# A nanobody interface on a Piscirickettsiaceae oxidoreductase

The starting design is a 126-residue nanobody that lays its CDR3 loop along a strand, and between the flanking helices, of an SDR family NAD(P)-dependent oxidoreductase from Piscirickettsiaceae. All structures, and the effect of every change, are computed rather than measured.

Target sequence: MTKPVPSSIRFQNNQLKGRVYLVTGASGGLGGATALALAKLGASVILSGRNEKKLDSLYDTIEAENCPQAAIIPFDLALTDAQIYEQLAHSIYNEFKRLDGIVHAACHLGVIGPLASQEASEWLKTQQVNVNACLLINKACAPLLLQSDAASITTISDSSARQNKAYWGAYGVSKSALETFSAILADEYENSPINCNVFIPGPCVLPVRKKTHPGEEVDGLSTTEALTDAILQVIHSEQSGQRYSL

Starting nanobody, numbered sequentially: EVQLVESGGGVVQPGGSLRLSCAASGFTFSDYAMYWYRQAAGIERELIASISSGGSTYYVDSVKGRFTISRDNSENTMYLQMNSLRAEDTGLYYCARPKAGYILVGIYGPPKELYWGQGTLVTVSS

Folding the sequences together gives this model.
Amino acid sequence: MTKPVPSSIRFQNNQLKGRVYLVTGASGGLGGATALALAKLGASVILSGRNEKKLDSLYDTIEAENCPQAAIIPFDLALTDAQIYEQLAHSIYNEFKRLDGIVHAACHLGVIGPLASQEASEWLKTQQVNVNACLLINKACAPLLLQSDAASITTISDSSARQNKAYWGAYGVSKSALETFSAILADEYENSPINCNVFIPGPCVLPVRKKTHPGEEVDGLSTTEALTDAILQVIHSEQSGQRYSL
Amino acid sequence: EVQLVESGGGVVQPGGSLRLSCAASGFTFSDYAMYWYRQAAGIERELIASISSGGSTYYVDSVKGRFTISRDNSENTMYLQMNSLRAEDTGLYYCARPKAGYILVGIYGPPKELYWGQGTLVTVSS
Repeated sequence: MTKPVPSSIRFQNNQLKGRVYLVTGASGGLGGATALALAKLGASVILSGRNEKKLDSLYDTIEAENCPQAAIIPFDLALTDAQIYEQLAHSIYNEFKRLDGIVHAACHLGVIGPLASQEASEWLKTQQVNVNACLLINKACAPLLLQSDAASITTISDSSARQNKAYWGAYGVSKSALETFSAILADEYENSPINCNVFIPGPCVLPVRKKTHPGEEVDGLSTTEALTDAILQVIHSEQSGQRYSL
Repeated sequence: EVQLVESGGGVVQPGGSLRLSCAASGFTFSDYAMYWYRQAAGIERELIASISSGGSTYYVDSVKGRFTISRDNSENTMYLQMNSLRAEDTGLYYCARPKAGYILVGIYGPPKELYWGQGTLVTVSS
């Protein structure tokens, strides 16, 4: 069951001063825009992803906007060794002593096509990046999030992928699994400072949509700015266990 | 301008000790993770140890328990204490600094773009 993204939160200058957010997929369109928006509200953002050049570029943009100094953690979510995810959390603690939110914006599209045609290694990689890494990060970072007075874990689904239509492959399965994972986690954290919510951005102008809807006109699609405004509402929602649709 | 100057290399017998220093200038040293790499003849540089801006350390298995990385932010200097040296430790030792903002996460996925020092030679021979 989904709800509309709220529009009730008014953000003030420096509202997030002193708070720390980890953004995975920060080299991507939505992840990068979200990280910048958090930084503009005064947060210290940890930019994580595989593409160091894009992370450096985003870091430079954040610095040029006179935001709090960001940090970069190059990290490959296809890694399966749980110990490296524990080291990620230890590194965050050592540098910041806190963590107030995680935005899971990384995704691996994999191969769109019939399920019978999915290569096993590509299937496993897609589930590792889109689902398992979220578990491993959430688990490793939980001690930090539990120390926050108000923490958030935000996961990102895909309105097209959750329709259970042919050819969505491992990606479609991974997004449904991620939504279920978020709901289970929210229930487990019911009496904690951690809110777990899903953002479903709808049809929007993002690189992944160009691959899944080639040739589509951009005129009806949500802009990056509109997506950013919406995801900020979700990140700062006082509810937990929700699926928010834009 | 970022400058990193290694010192302390030399010739030592197996089982001996050396202490390397990396003097840093041209940036706010305390804001950066720092790395030690080594290069044996004919092979590529390899990460051997790292220290975060907050002092968290990591070592590859081949040096763990024998080498200790440390930093003194008031002196803008990183150190590598090398004990129980072996012939295979022979090589050029480089200090390195990542681009701005990088946080160390173990050896898995170290930064690919670094600022380098000139290196200091360590020779372990009987």

Binder Gly101 and Ile103 form backbone hydrogen bonds with target Ile72. On one side, binder Lys99 and Tyr102 engage target Asp56; on the other, binder Val105 rests against target Phe75, Ile84, Gln87 and Leu88. CDR2 adds hydrogen bonds to target Asn94 and Glu95. Each mutant is compared with the parent sequence, the best design up to that point.

## The central strand and the CDR2 edge

The first mutant has tyrosine in place of Ala100, which touches target Tyr59, and threonine in place of Ile103, whose target neighbours include Ala71, Ile73 and Phe96. Think of the pair as a predicted downgrade to binding. No reliable pose emerges; added bulk at 100 or lost hydrophobic surface at 103 could be responsible.

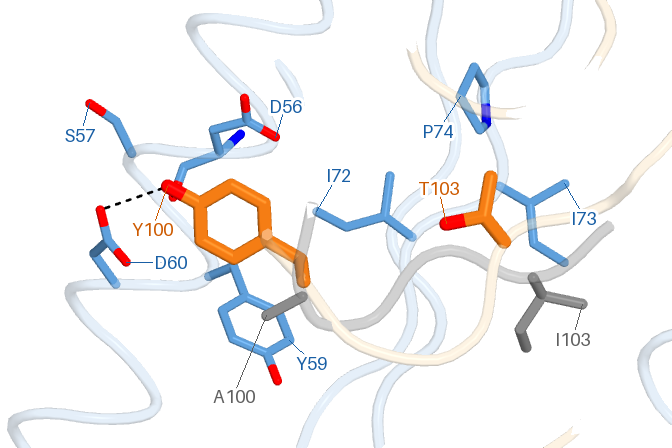
Tyr100 and Thr103 near target Tyr59 and Ile73, with old side chains gray, new ones orange and target residues blue. Only one of the repeated predictions is pictured each time, with dashes for its possible hydrogen bonds; the text goes by what most predictions agree on, which may be fewer bonds.

Next come phenylalanine in place of Tyr102, which hydrogen-bonds to target Glu52 and Asp56, serine in place of the strand-bound Ile103, and asparagine in place of Pro110, which grazes target Glu52. With these changes, predicted binding goes down. The pose is uncertain, but losing either the hydroxyl or the isoleucine's packing could be costly.

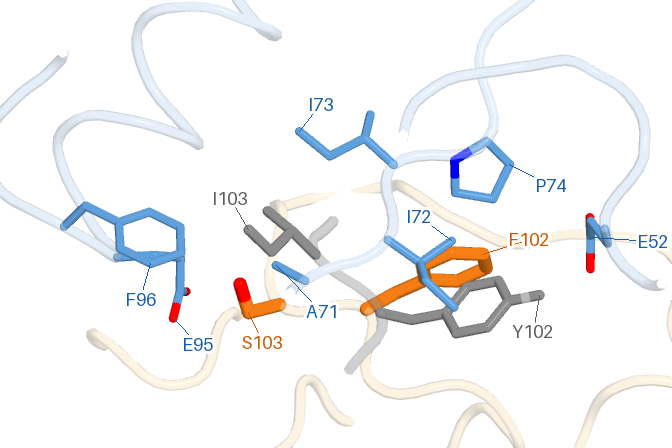
Phe102 and Ser103, overlaid on the parent pose, near target Glu52, Ile73 and Phe96.

Lysine in place of Ser52, a hydrogen-bond partner of target Glu95, accompanies asparagine in place of Lys112, which brushes target Glu52. This mutant should bind much as the parent sequence does. Asn112 settles against target Glu52, while binder positions 52 and 53 lose their bonds to target Glu95, and Ile103 leaves target Ser91. Those contacts may be dispensable, or their loss offset.

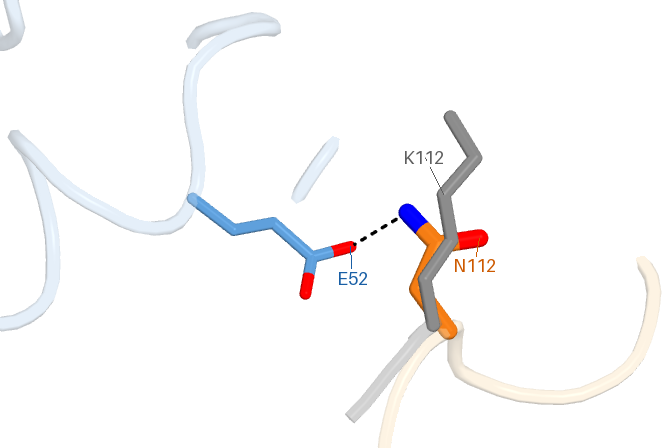
Asn112 beside target Glu52.

Asparagine in place of Ser53, which bonds to target Glu95, with valine in place of Ala100, beside target Tyr59, likely makes a poorer binder. Both side chains grow, so crowding is possible, though no dependable pose shows it.

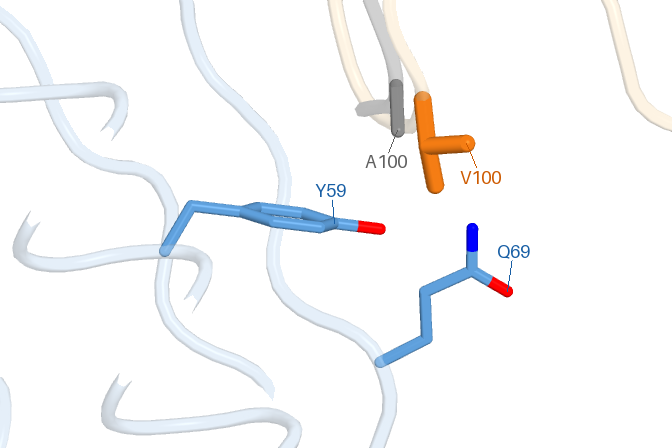
Val100 near target Tyr59 and Gln69.

Another mutant has threonine in place of Ser56, which bonds to target Asn94, phenylalanine in place of Gly109 and arginine in place of Lys112; the latter two positions skim target Pro74 and Glu52, respectively. The binding outlook is likely negative. Without a settled pose, contacts cannot explain the loss.

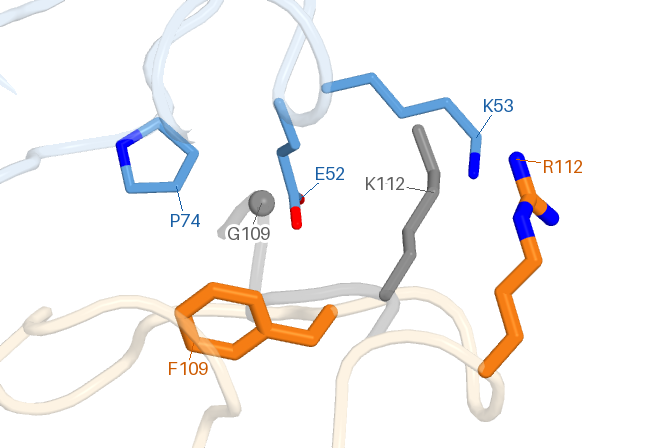
Phe109 and Arg112, overlaid on the parent pose, near target Pro74, Glu52 and Lys53.

Histidine in place of Tyr58 and isoleucine in place of Glu113 alter residues with no consistent target contact. Think of them as neutral for predicted binding. The pose is unresolved, but the result fits their peripheral positions.

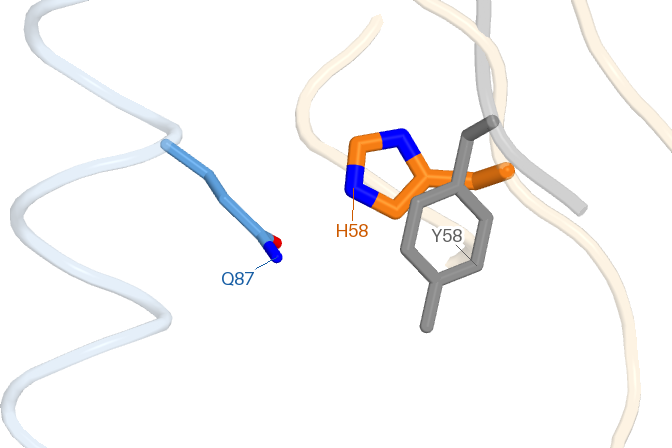
His58 beside target Gln87.

## The helix bearing target Asp56 and Tyr59

The parent sequence, still the starting design, receives valine in place of Ala100, lysine in place of Tyr102 and lysine in place of Leu104. The old residues meet target Tyr59, Asp56 and Ser91, respectively. Predicted binding falls, and the pose is unclear. Despite acidic neighbours, lysine may be a poor substitute for a ring that covers target Ile72 and Pro74.

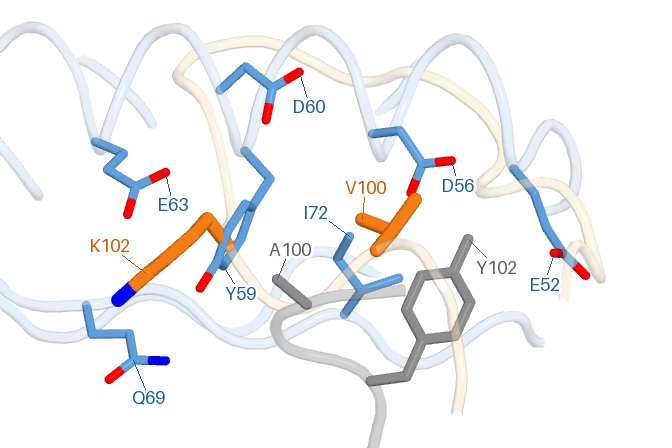
Val100 and Lys102, overlaid on the parent pose, near target Tyr59, Asp56 and Glu52.

Lysine in place of Ser52, the partner of target Glu95, now joins glycine in place of Tyr102, which lies against target Asp56 and Pro74. This mutant should bind less avidly than the parent sequence. It cannot be placed reliably, but Lys52 is tolerated in an earlier mutant, so suspicion falls on the missing ring.

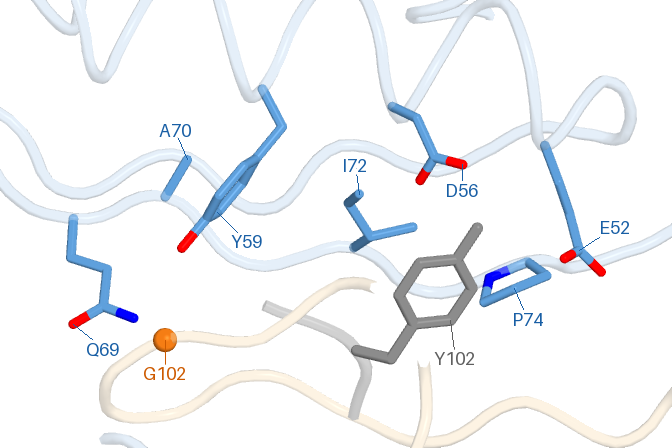
Gly102, overlaid on the parent pose, near target Asp56, Ile72 and Pro74.

Leucine in place of Ala100, beside target Tyr59, is combined with valine in place of Gly101, paired with target Ile72, and tyrosine in place of the noncontacting Glu113. The result is likely a poorer binder. No firm pose results; a branched residue at 101 might distort the backbone pairing.

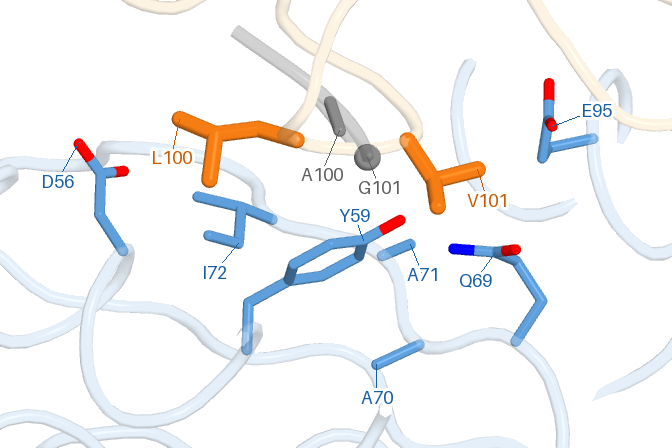
Leu100 and Val101 near target Tyr59 and Ile72.

For tyrosine in place of Asp31, which grazes target Gln69, and phenylalanine in place of Ala100, against target Tyr59, the binding outlook is likely negative. Placement is uncertain, and either ring may be difficult to accommodate.

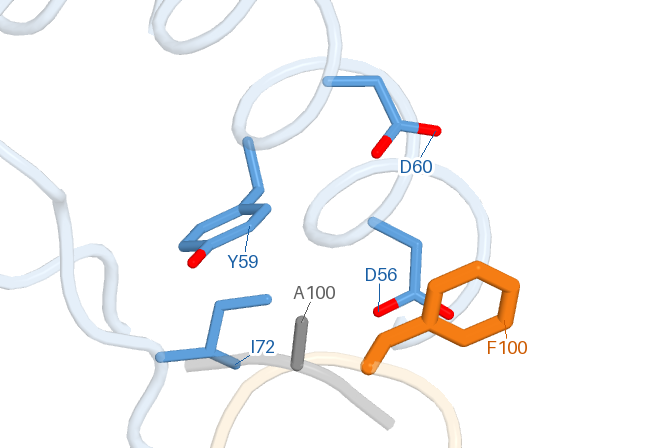
Phe100, overlaid on the parent pose, near target Tyr59 and Asp60.

Lysine in place of Ala100, against target Tyr59, comes with histidine in place of Lys112, at the fringe of target Glu52. Think of this as a predicted upgrade, and both changes enter the parent sequence. Lys100 keeps the tyrosine contact and forms a salt bridge with target Glu63, while His112 meets target Glu52 through packing and a backbone hydrogen bond. Elsewhere, binder Tyr58 gains target Gln87, while binder Ser53 and Ile103 lose target Glu95 and Phe96, respectively. Lysine's flexible, charged reach may offer what valine, leucine and aromatic rings cannot, although its effect is not isolated.

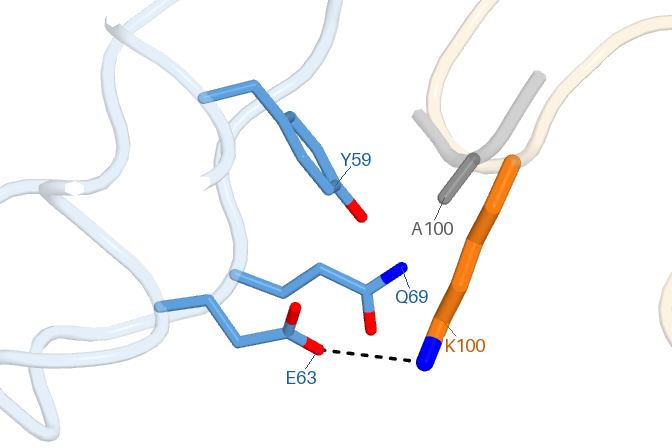
Lys100 near target Tyr59, Glu63 and Gln69.

## The surface around target Phe75 and the adjoining strand

Methionine goes in place of both Leu104, now against target Ile73, Phe75, Gln87 and Leu88, and Tyr108, now skimming target Pro74 and Leu79. Predicted binding stays put, and neither change is kept. Met108 contacts target Leu79 and Ile84, but Met104 only brushes target Ser91, which binder Ile103 leaves. Gains and losses may cancel.

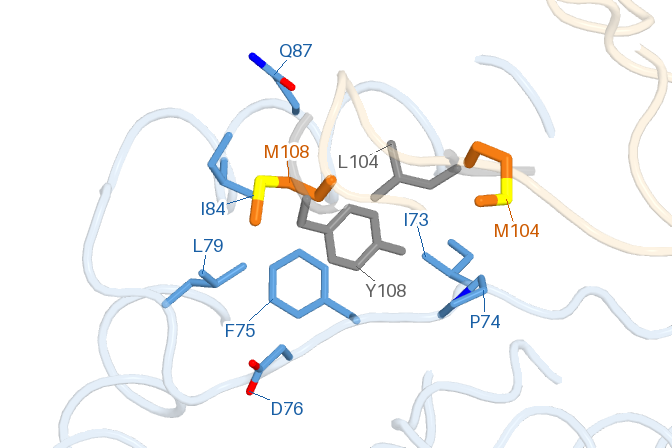
Met104 and Met108 near target Phe75, Leu79 and Ile84.

Aspartate in place of Ile103, against target Ile73 and Glu95, joins valine in place of Tyr108, near target Leu79, and glutamate in place of His112, bonded to target Glu52. This mutant should bind far less avidly than the parent sequence. No credible pose remains, plausibly because two new carboxylates face acidic residues and hydrophobic packing is lost.

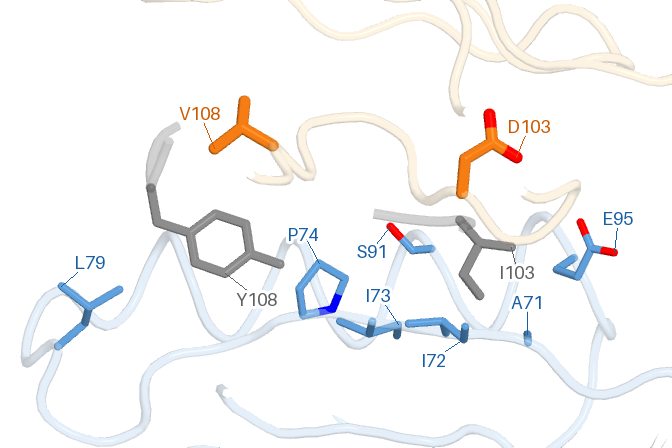
Asp103 and Val108, overlaid on the parent pose, near target Ile73, Glu95 and Leu79.

Serine in place of Gly54 and phenylalanine in place of Gly109, both currently without stable contacts, accompany histidine in place of Tyr58, which hydrogen-bonds to target Gln87. This is likely a far better binder, and it becomes the parent sequence. Phe109 spreads across target Pro74, Phe75, Asp76, Leu79 and Ile84. Ser54 grazes target Asn94, His58 rests on target Gln87, and binder Ile103 regains target Phe96. Covering a largely hydrophobic patch probably helps, yet Phe109 also appears in an earlier, poorer mutant, so context seems to matter.

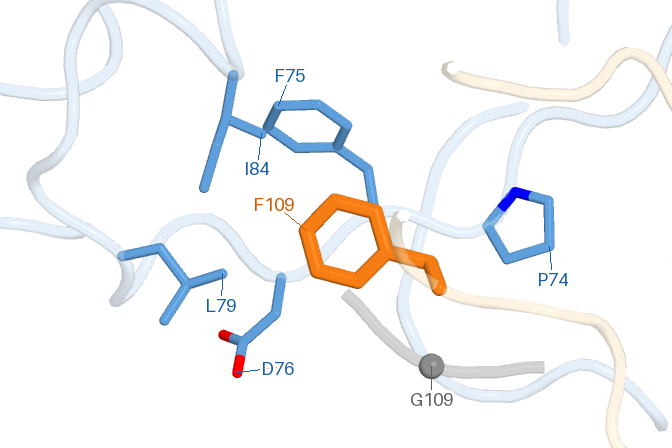
Phe109 with target Pro74, Phe75, Asp76, Leu79 and Ile84.

Tryptophan in place of Tyr102, bonded to target Asp56, is paired with leucine in place of Val105, against target Phe75, Gln87 and Leu88. The binding outlook is likely strongly negative. The pose is unresolved; either site may be too snug for a larger residue.

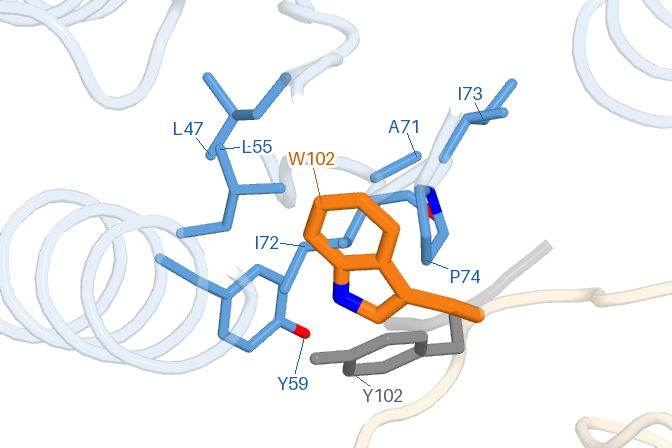
Trp102, overlaid on the parent pose, near target Leu55, Ile72 and Pro74.

Glycine in place of Phe109, on the patch around target Phe75, and lysine in place of His112, on target Glu52, restore two starting residues. Think of this as a large predicted downgrade. Lys112 keeps the histidine's contacts, whereas Gly109 merely brushes target Pro74, suggesting that the lost ring is the main cause.

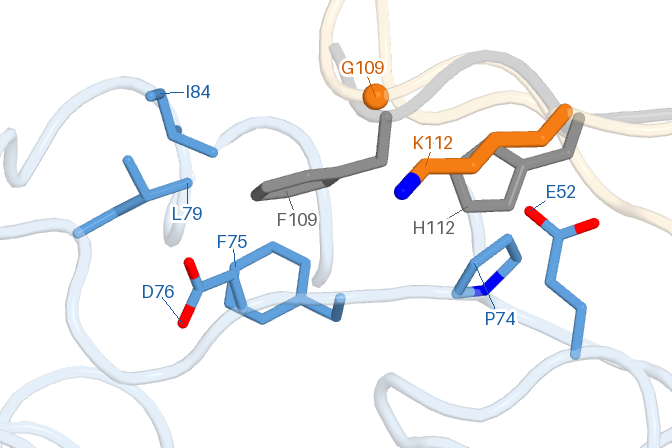
Gly109 and Lys112 near target Pro74, Phe75 and Glu52.

## The interface as a whole

The best design carries Ser54, His58, Lys100, Phe109 and His112. Its interface is confidently modelled, and it is predicted to bind far better than the starting design.

Final sequence: EVQLVESGGGVVQPGGSLRLSCAASGFTFSDYAMYWYRQAAGIERELIASISSSGSTHYVDSVKGRFTISRDNSENTMYLQMNSLRAEDTGLYYCARPKKGYILVGIYFPPHELYWGQGTLVTVSS

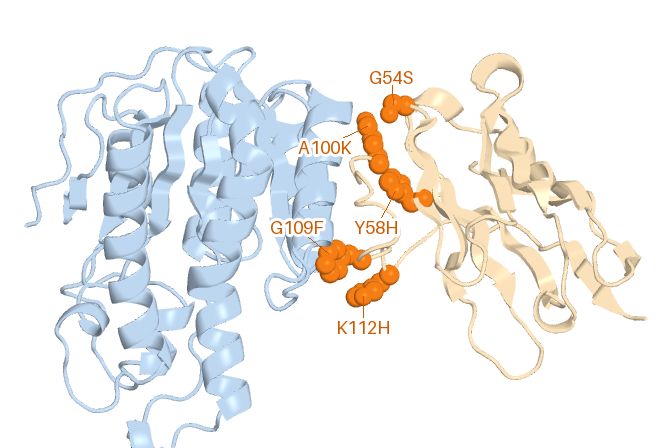
The final complex, with the target pale blue, the binder pale orange and changed side chains as orange spheres.

The predictions favor a CDR3 that pairs with target Ile72 through Gly101 and Ile103, with tyrosine at 102 and aliphatic side chains at 103 and 105. They favor lysines at 99 and 100 facing target Asp56 and Glu63, and, alongside the other retained changes, phenylalanine at 109 over the patch around target Phe75. Individual CDR2 hydrogen bonds appear more negotiable. Since every mutant combines changes, the cautions are inferences: avoid polar residues at 103, replacement of Tyr102, uncharged bulk at 100 or 101, and acidic side chains facing target Glu52 or Glu95.